Mutating a minibinder against a bacterial SnoaL-like domain-containing protein

The target is a SnoaL-like domain-containing protein from bacteria.

Target sequence: MDGTHEGIVQAFRSRGFRPVYETSAITILTHPDHPGVEVRVGTVYVVIERDGREIYRIHHDRFDMAEALRRLGDPTTSPSSGTAESGEYT

Starting binder: MVIIGPNEIIVESGGETLTLNKKDIKLIVYFLYKRVDKMSEKELFKAFVRFMKDAKDYAGFSEKFLYAVFKVMLKIAKKLKKEGKLLQ

Co-folded model of the target and the binder:
Amino acid sequence: MDGTHEGIVQAFRSRGFRPVYETSAITILTHPDHPGVEVRVGTVYVVIERDGREIYRIHHDRFDMAEALRRLGDPTTSPSSGTAESGEYT
Amino acid sequence: MVIIGPNEIIVESGGETLTLNKKDIKLIVYFLYKRVDKMSEKELFKAFVRFMKDAKDYAGFSEKFLYAVFKVMLKIAKKLKKEGKLLQ
Repeated sequence: MDGTHEGIVQAFRSRGFRPVYETSAITILTHPDHPGVEVRVGTVYVVIERDGREIYRIHHDRFDMAEALRRLGDPTTSPSSGTAESGEYT
Repeated sequence: MVIIGPNEIIVESGGETLTLNKKDIKLIVYFLYKRVDKMSEKELFKAFVRFMKDAKDYAGFSEKFLYAVFKVMLKIAKKLKKEGKLLQ
């Protein structure tokens, strides 16, 4: 099990996200205060989806919890997110 | 060649092999189950490939092999949806 994967999962769990599917490869988490949101923590990428739309996908090495939480929060306070909704980071 | 057992699924094709344990099956079936009614099979396969690349254990397979895995797992997800039981 990747220590970075485990650390990121724990960071989300400490914020009230609960795992609903867990494998050694990917953990999916949800939060009752974020309906329609699924966090997918893999061993390569962290992905956040809202209502089936990818709103954040980042390599483990570049993962930033503050950025993830900002994308989950109020869209009117996230001007950079409004222009980068393609969801692909290459 | 596909072997479907109660606790694992083994897919082997063209020299590539993936063994999915019970937890892997549930995860992948859930991913497909949520999306099968929302997009075309072609679009769903693209989403599946992207999903499989999220983890080292699922990455590194050819697209042809991933299509074989996709078809097996999609059949299972469609059967469960037809039977009226939603995975959580």

All structures and binding outcomes here are computed predictions, not measurements.

1. The starting binder is the template for p.Tyr30Phe/p.Lys34Asn/p.Asp57Gly. Tyr30 lies against target Tyr21 and Ile28 and hydrogen-bonds to Glu38, Lys34 salt-bridges that glutamate, and Asp57 grazes target Ser24 and Ala25. Predicted binding is reduced. Phe30 keeps the hydrophobic contacts, but both links to Glu38 disappear, probably outweighing a new bridge to it from binder Arg35.

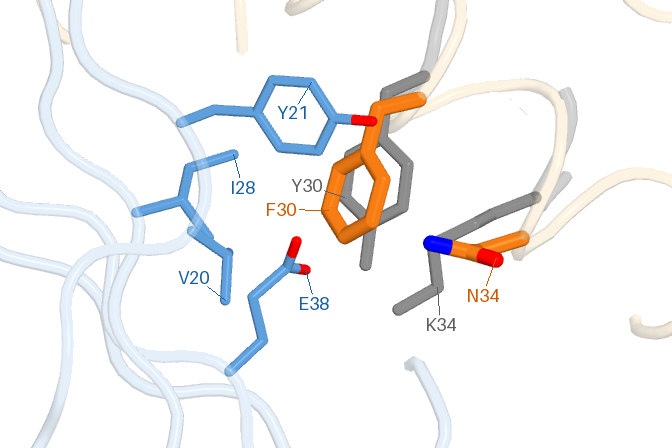
Binder p.Tyr30Phe/p.Lys34Asn, with old side chains gray, new ones orange, and target Tyr21, Ile28 and Glu38 blue. Throughout, dashed lines are the polar contacts of just the one model drawn; a bond that most other predictions lack is treated as absent in the text.

2. Mutant p.Lys53Glu/p.Asp54Glu alters helix 2. Lys53 hardly reaches the target, while Asp54 bridges target Arg40 and Arg57 and forms backbone hydrogen bonds with Thr43, Val44 and Tyr45. Predicted binding is improved, making this the template. Glu53 pairs with target Arg57. Glu54 keeps the aspartate's bonds and adds packing against target Tyr45 and Val47, plausibly through its extra methylene.

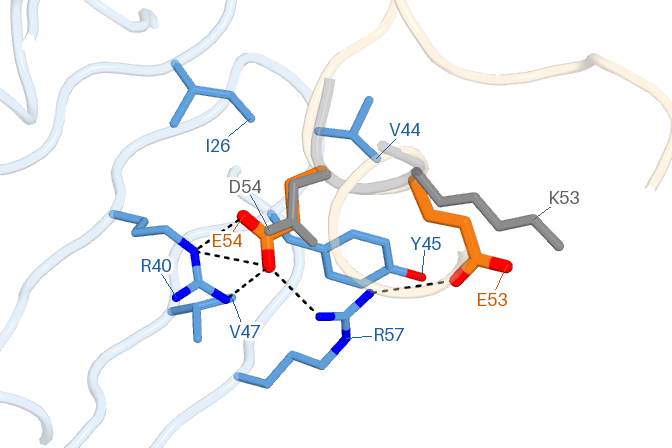
Binder p.Lys53Glu/p.Asp54Glu with target Arg40, Tyr45, Val47 and Arg57.

3. In p.Tyr30Glu/p.Arg50Glu, acids replace the ring covering target Tyr21 and Ile28 and an arginine that bridges the target's own Glu54 and leans on its Arg57. Predicted binding is far weaker, and no reliable pose emerges. Repulsion from target Glu38 and Glu54 is a possible cause.

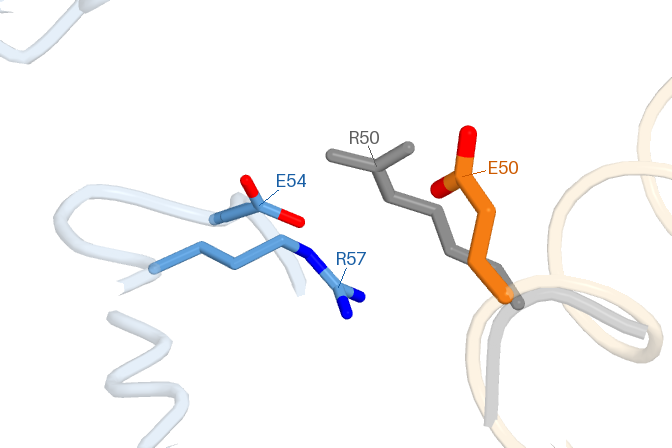
Binder p.Arg50Glu beside target Glu54 and Arg57.

4. Next is p.Phe31Leu/p.Ala55Thr. Phe31 only brushes target Arg40, and loop residue Ala55 sits against target Ala25 and Ile26. The pair is predicted to destabilize the complex. Thr55 adds a hydrogen bond to target Thr43, but binder Leu27 and Tyr30 lose some packing, suggesting a shift in how helix 1 sits.

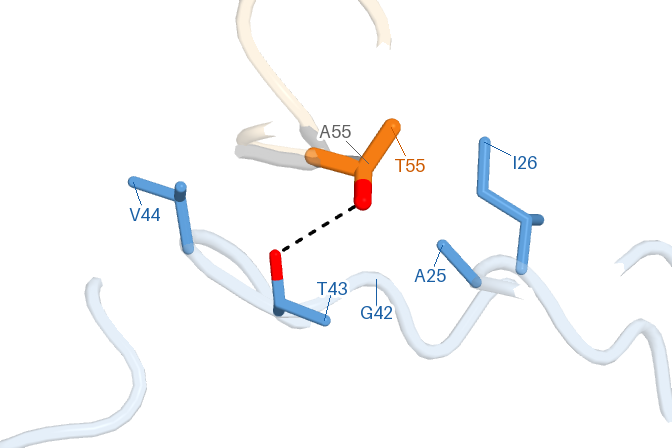
Binder p.Ala55Thr among target Ala25, Ile26 and Thr43.

5. Mutant p.Asp24Glu/p.Glu43Lys changes a helix 1 residue that just reaches target Thr23 and a helix 2 residue with no lasting target contact. Predicted binding is stronger, and both mutations enter the template. The longer Glu24 rests on Thr23, which may explain the gain, although Lys43, still off the interface, is not tested separately.

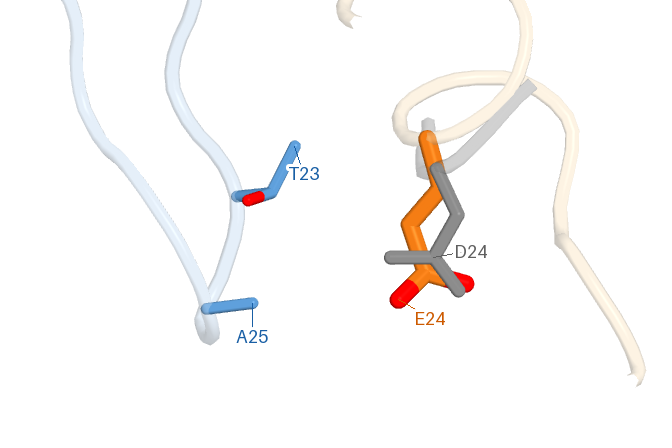
Binder p.Asp24Glu near target Thr23 and Ala25.

6. With p.Tyr30Glu/p.Ala55Leu, the changes fall on the tyrosine bonded to target Glu38 and the alanine against target Ala25 and Ile26. Predicted binding is sharply reduced. No dependable pose is found, so one can only suspect charge repulsion at position 30, crowding at 55, or both.

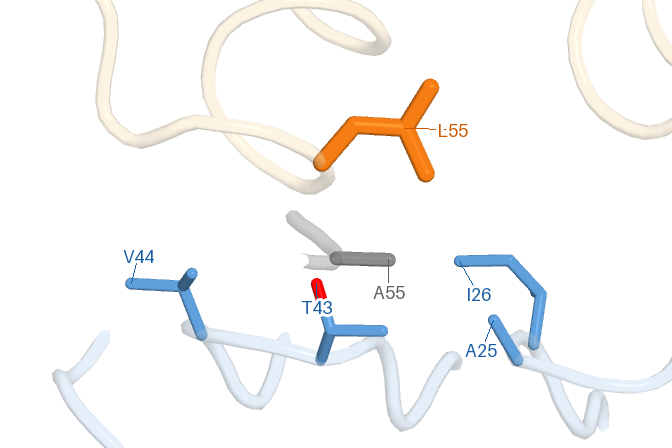
Binder p.Ala55Leu with target Ala25, Ile26, Thr43 and Val44.

7. In p.Glu54Met/p.Leu87Met, methionines replace the acid bridging target Arg40 and Arg57 and a loop leucine skimming target Tyr21. This is predicted to destabilize the complex severely. Met54 merely grazes target Val44, without the salt bridges or backbone bonds, and Met87 makes no steady contact. The carboxylate probably holds this segment in place.

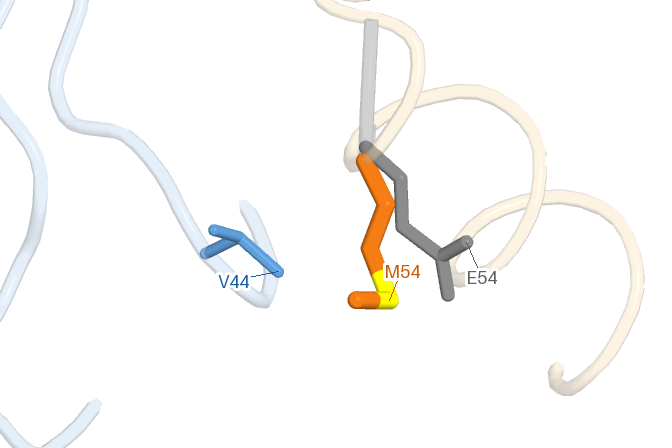
Binder p.Glu54Met near target Val44, with the old binder overlaid on the new pose.

8. Mutant p.Phe51Leu/p.Glu83Ile swaps a helix 2 ring lying on target Ile26 and Arg40, plus a helix 3 residue outside the interface. Predicted binding is essentially unchanged, so the template stays. Leu51 reaches the same partners, suggesting that hydrophobic bulk suffices here without an aromatic ring.

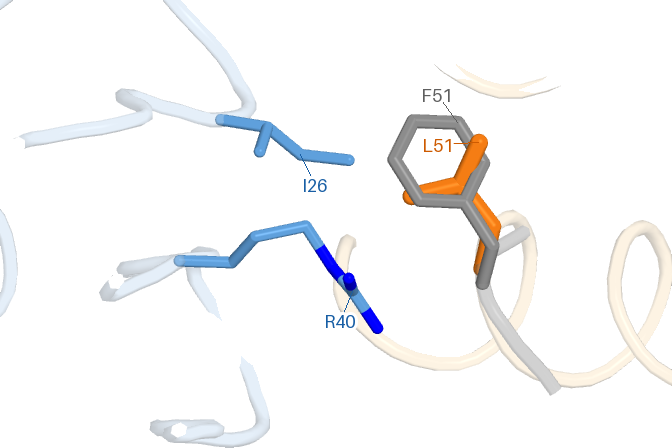
Binder p.Phe51Leu with target Ile26 and Arg40.

9. Both residues in p.Phe51Tyr/p.Glu54Gln contact target Arg40, Phe51 by packing and Glu54 by charge. Predicted binding is much weaker. Tyr51 packs as before, and Gln54 keeps the backbone bonds and hydrogen-bonds to Arg40, but the salt bridges go and binder Tyr30 and Ala55 lose contacts. Since glutamine nearly matches glutamate in shape, the missing charge is the likeliest cause.

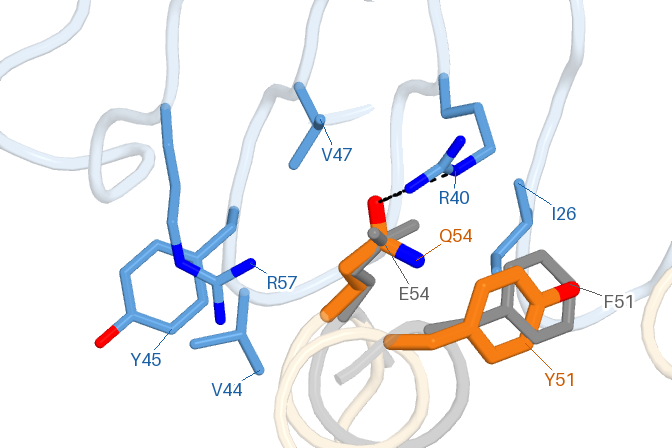
Binder p.Phe51Tyr/p.Glu54Gln with target Ile26, Arg40, Val47 and Arg57.

10. Mutant p.Lys56Thr/p.Leu87Phe alters two loop positions. Lys56 touches target Val44 and bonds through its backbone to Thr43, while Leu87 skims target Tyr21. Predicted binding is about the same, and neither mutation is kept. Thr56 trades the Val44 contact for another bond to Thr43, and Phe87 settles on Tyr21, so both positions seem tolerant.

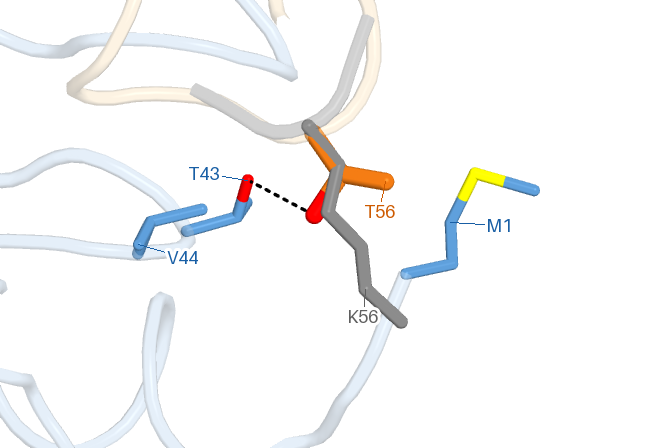
Binder p.Lys56Thr beside target Thr43 and Val44.

11. In p.Glu24Asp/p.Glu53Lys/p.Ala55Asp, the residues contacting target Thr23 and Arg57 revert, and the alanine against target Ala25 and Ile26 becomes an acid. Predicted binding is greatly reduced. Both reverted residues lose their hold, while Asp55 hydrogen-bonds to target Thr43. Placing a charge against nonpolar side chains may cost more than that bond returns, though the reversions could contribute.

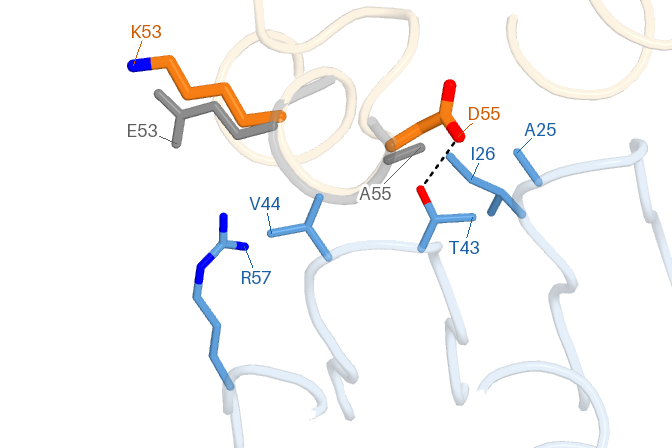
Binder p.Glu53Lys/p.Ala55Asp with target Ala25, Ile26, Thr43 and Arg57.

12. Three basic residues change in p.Lys26Arg/p.Arg35Lys/p.Arg50Met. Lys26 rests on target Tyr21, Arg35 bridges target Glu38 and Glu49, and Arg50 bridges target Glu54. Predicted binding holds level, and the template is retained. Arg26 keeps Tyr21, Lys35 keeps Glu49, and Met50 lies along target Arg57. The bridges from binder positions 50 and 53 vanish, suggesting that neither is essential.

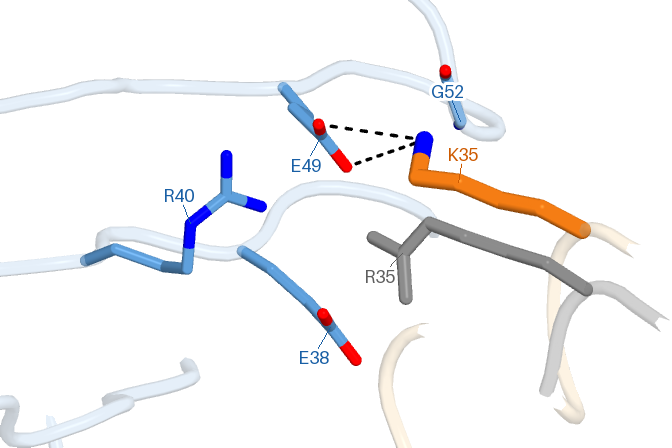
Binder p.Arg35Lys with target Glu38, Arg40, Glu49 and Gly52.

13. Mutant p.Leu27Phe/p.Arg50Glu enlarges a leucine nestled among target Thr23, Ile26 and Ile28 and reverses the charge facing target Glu54. It is predicted to destabilize the complex greatly, leaving no credible pose. The ring may not fit, but both mutants carrying Glu50 have now lost their pose, which also points to repulsion.

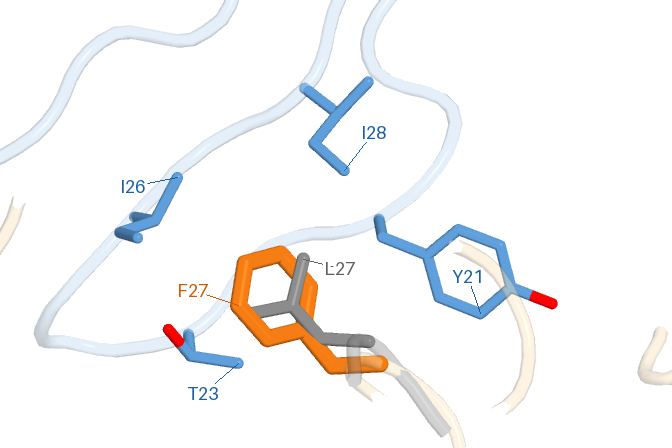
Binder p.Leu27Phe among target Tyr21, Thr23, Ile26 and Ile28.

14. In p.Lys23Arg/p.Arg50Lys/p.Gln88Ser, the old residues respectively brush target Glu22 and Thr23, bridge target Glu54, and touch target Tyr21. Predicted binding is effectively unchanged, so the template stands. Arg23 stays peripheral, Lys50 keeps the bridge, and Ser88 lets go of Tyr21, apparently a minor contact.

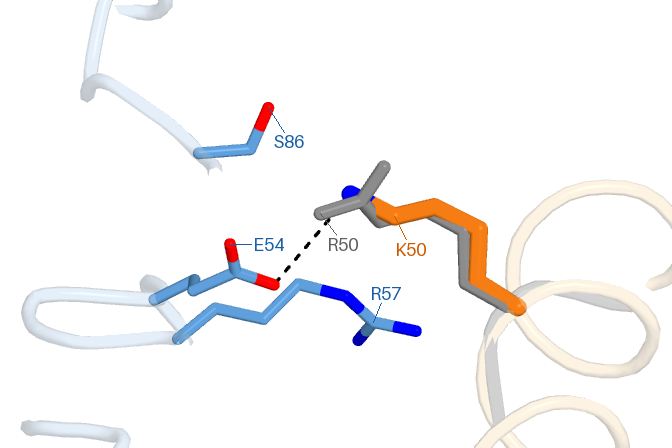
Binder p.Arg50Lys near target Glu54 and Arg57.

15. Mutant p.Glu24Arg/p.Leu27Ile/p.Arg50Ala changes two residues touching target Thr23, along with the partner of target Glu54. Predicted binding is weaker. Arg24 adds a hydrogen bond to target Ser24, Ile27 exchanges Thr23 for target Tyr21, and Ala50 retains only a backbone bond to target Arg57. The branching of isoleucine or the lost packing at 50 could be responsible.

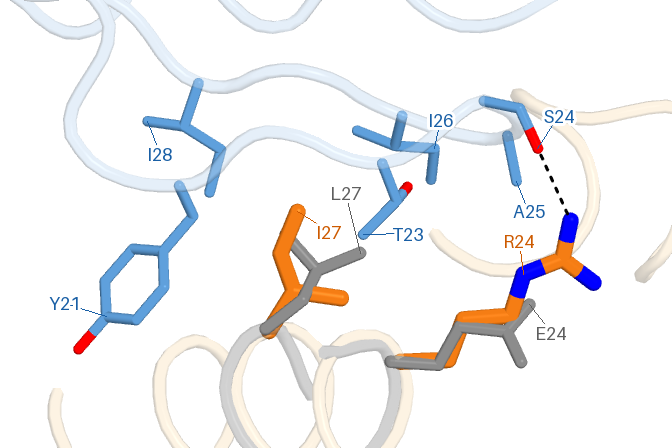
Binder p.Glu24Arg/p.Leu27Ile with target Tyr21, Thr23, Ser24, Ile26 and Ile28.

16. With p.Glu24Arg/p.Arg50Asn/p.Glu53Lys, the contacts involved are packing on target Thr23 and salt bridges to target Glu54 and Arg57, respectively. The combination is predicted to stabilize the complex and becomes the template. Arg24 holds Thr23 and bonds to target Ser24, while Asn50 and Lys53 scarcely reach the target. Binder Leu27 and Asp57 gain packing on target Tyr21 and Ala25. Arginine's reach at 24 may help, as may removing Arg50 from beside target Arg57, but neither effect is isolated.

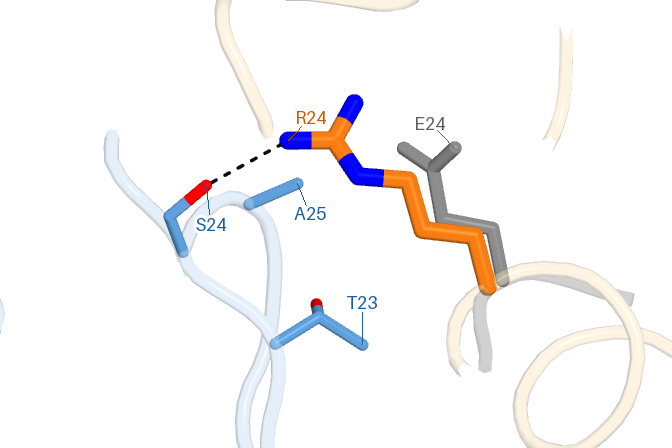
Binder p.Glu24Arg beside target Thr23, Ser24 and Ala25.

17. In p.Arg24Phe/p.Lys26Phe, rings replace the arginine at target Thr23 and Ser24 and the lysine on target Tyr21. Predicted binding is far weaker. Both rings find packing, yet the Ser24 bond is gone and binder Leu27 and Tyr30 lose contacts. Rigid bulk here may unseat helix 1.

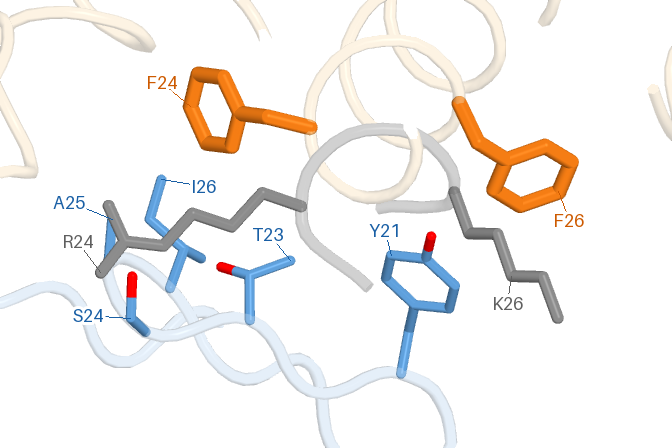
Binder p.Arg24Phe/p.Lys26Phe with target Tyr21, Thr23, Ser24 and Ile26.

18. Mutant p.Tyr30Arg/p.Tyr58Val replaces one tyrosine contacting target Tyr21, Ile28 and Glu38 and another covering target Ala25 and Ile26. Predicted binding is heavily reduced. Arg30 salt-bridges Glu38 but leaves Ile28, Val58 makes no steady contact, and binder Arg24, Lys26 and Leu27 each lose an interaction. An ion pair seemingly cannot make up for the two rings.

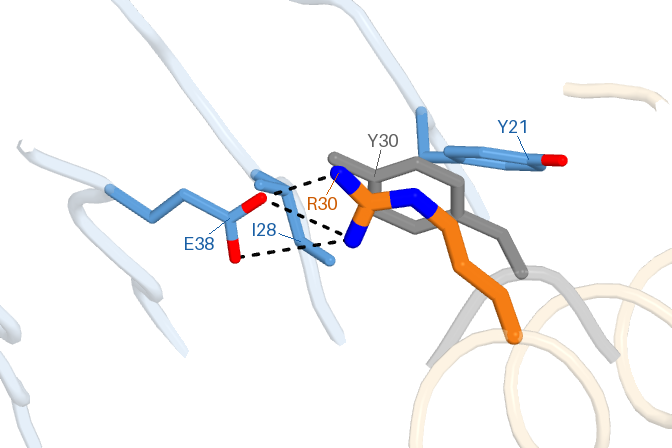
Binder p.Tyr30Arg with target Tyr21, Ile28 and Glu38.

The best design is mutant 16, with predicted binding far stronger than at the start. Its net changes are p.Asp24Arg/p.Glu43Lys/p.Arg50Asn/p.Asp54Glu.

Final binder: MVIIGPNEIIVESGGETLTLNKKRIKLIVYFLYKRVDKMSEKKLFKAFVNFMKEAKDYAGFSEKFLYAVFKVMLKIAKKLKKEGKLLQ

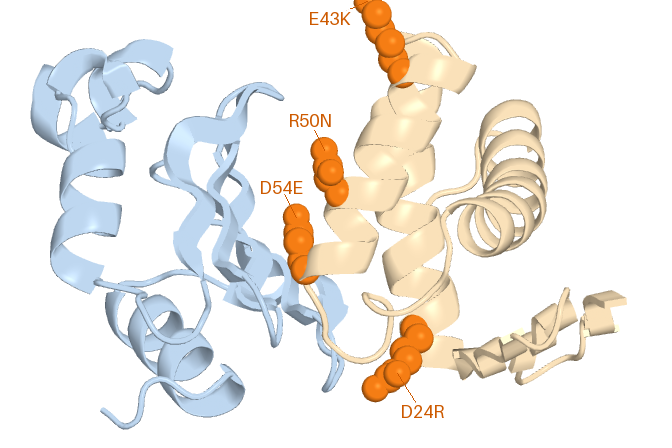
The final complex, with the target pale blue, the binder pale orange, and side chains that differ from the start as orange spheres.

The predictions favor a glutamate at binder position 54, bridging target Arg40 and Arg57 while its backbone bonds to target residues 43 to 45. They also favor well-fitted hydrophobic cover for target Tyr21, Ala25, Ile26 and Ile28, supplied by binder Leu27, Tyr30, Tyr58, a small Ala55, and Phe or Leu at 51. Around this patch, the Tyr30 hydroxyl and basic residues at binder 34 and 35 complement target Glu38 and Glu49, and long, flexible side chains suit binder 24 and 26.

Because mutations came in groups, the things to avoid are inferences: a neutral residue at binder 54, acids at 30, 50 or 55, extra bulk at 27 or 55, rings at 24 and 26 together, and loss of the tyrosines at 30 and 58. In these models, a new polar bond does not rescue a mutant that gives up central packing.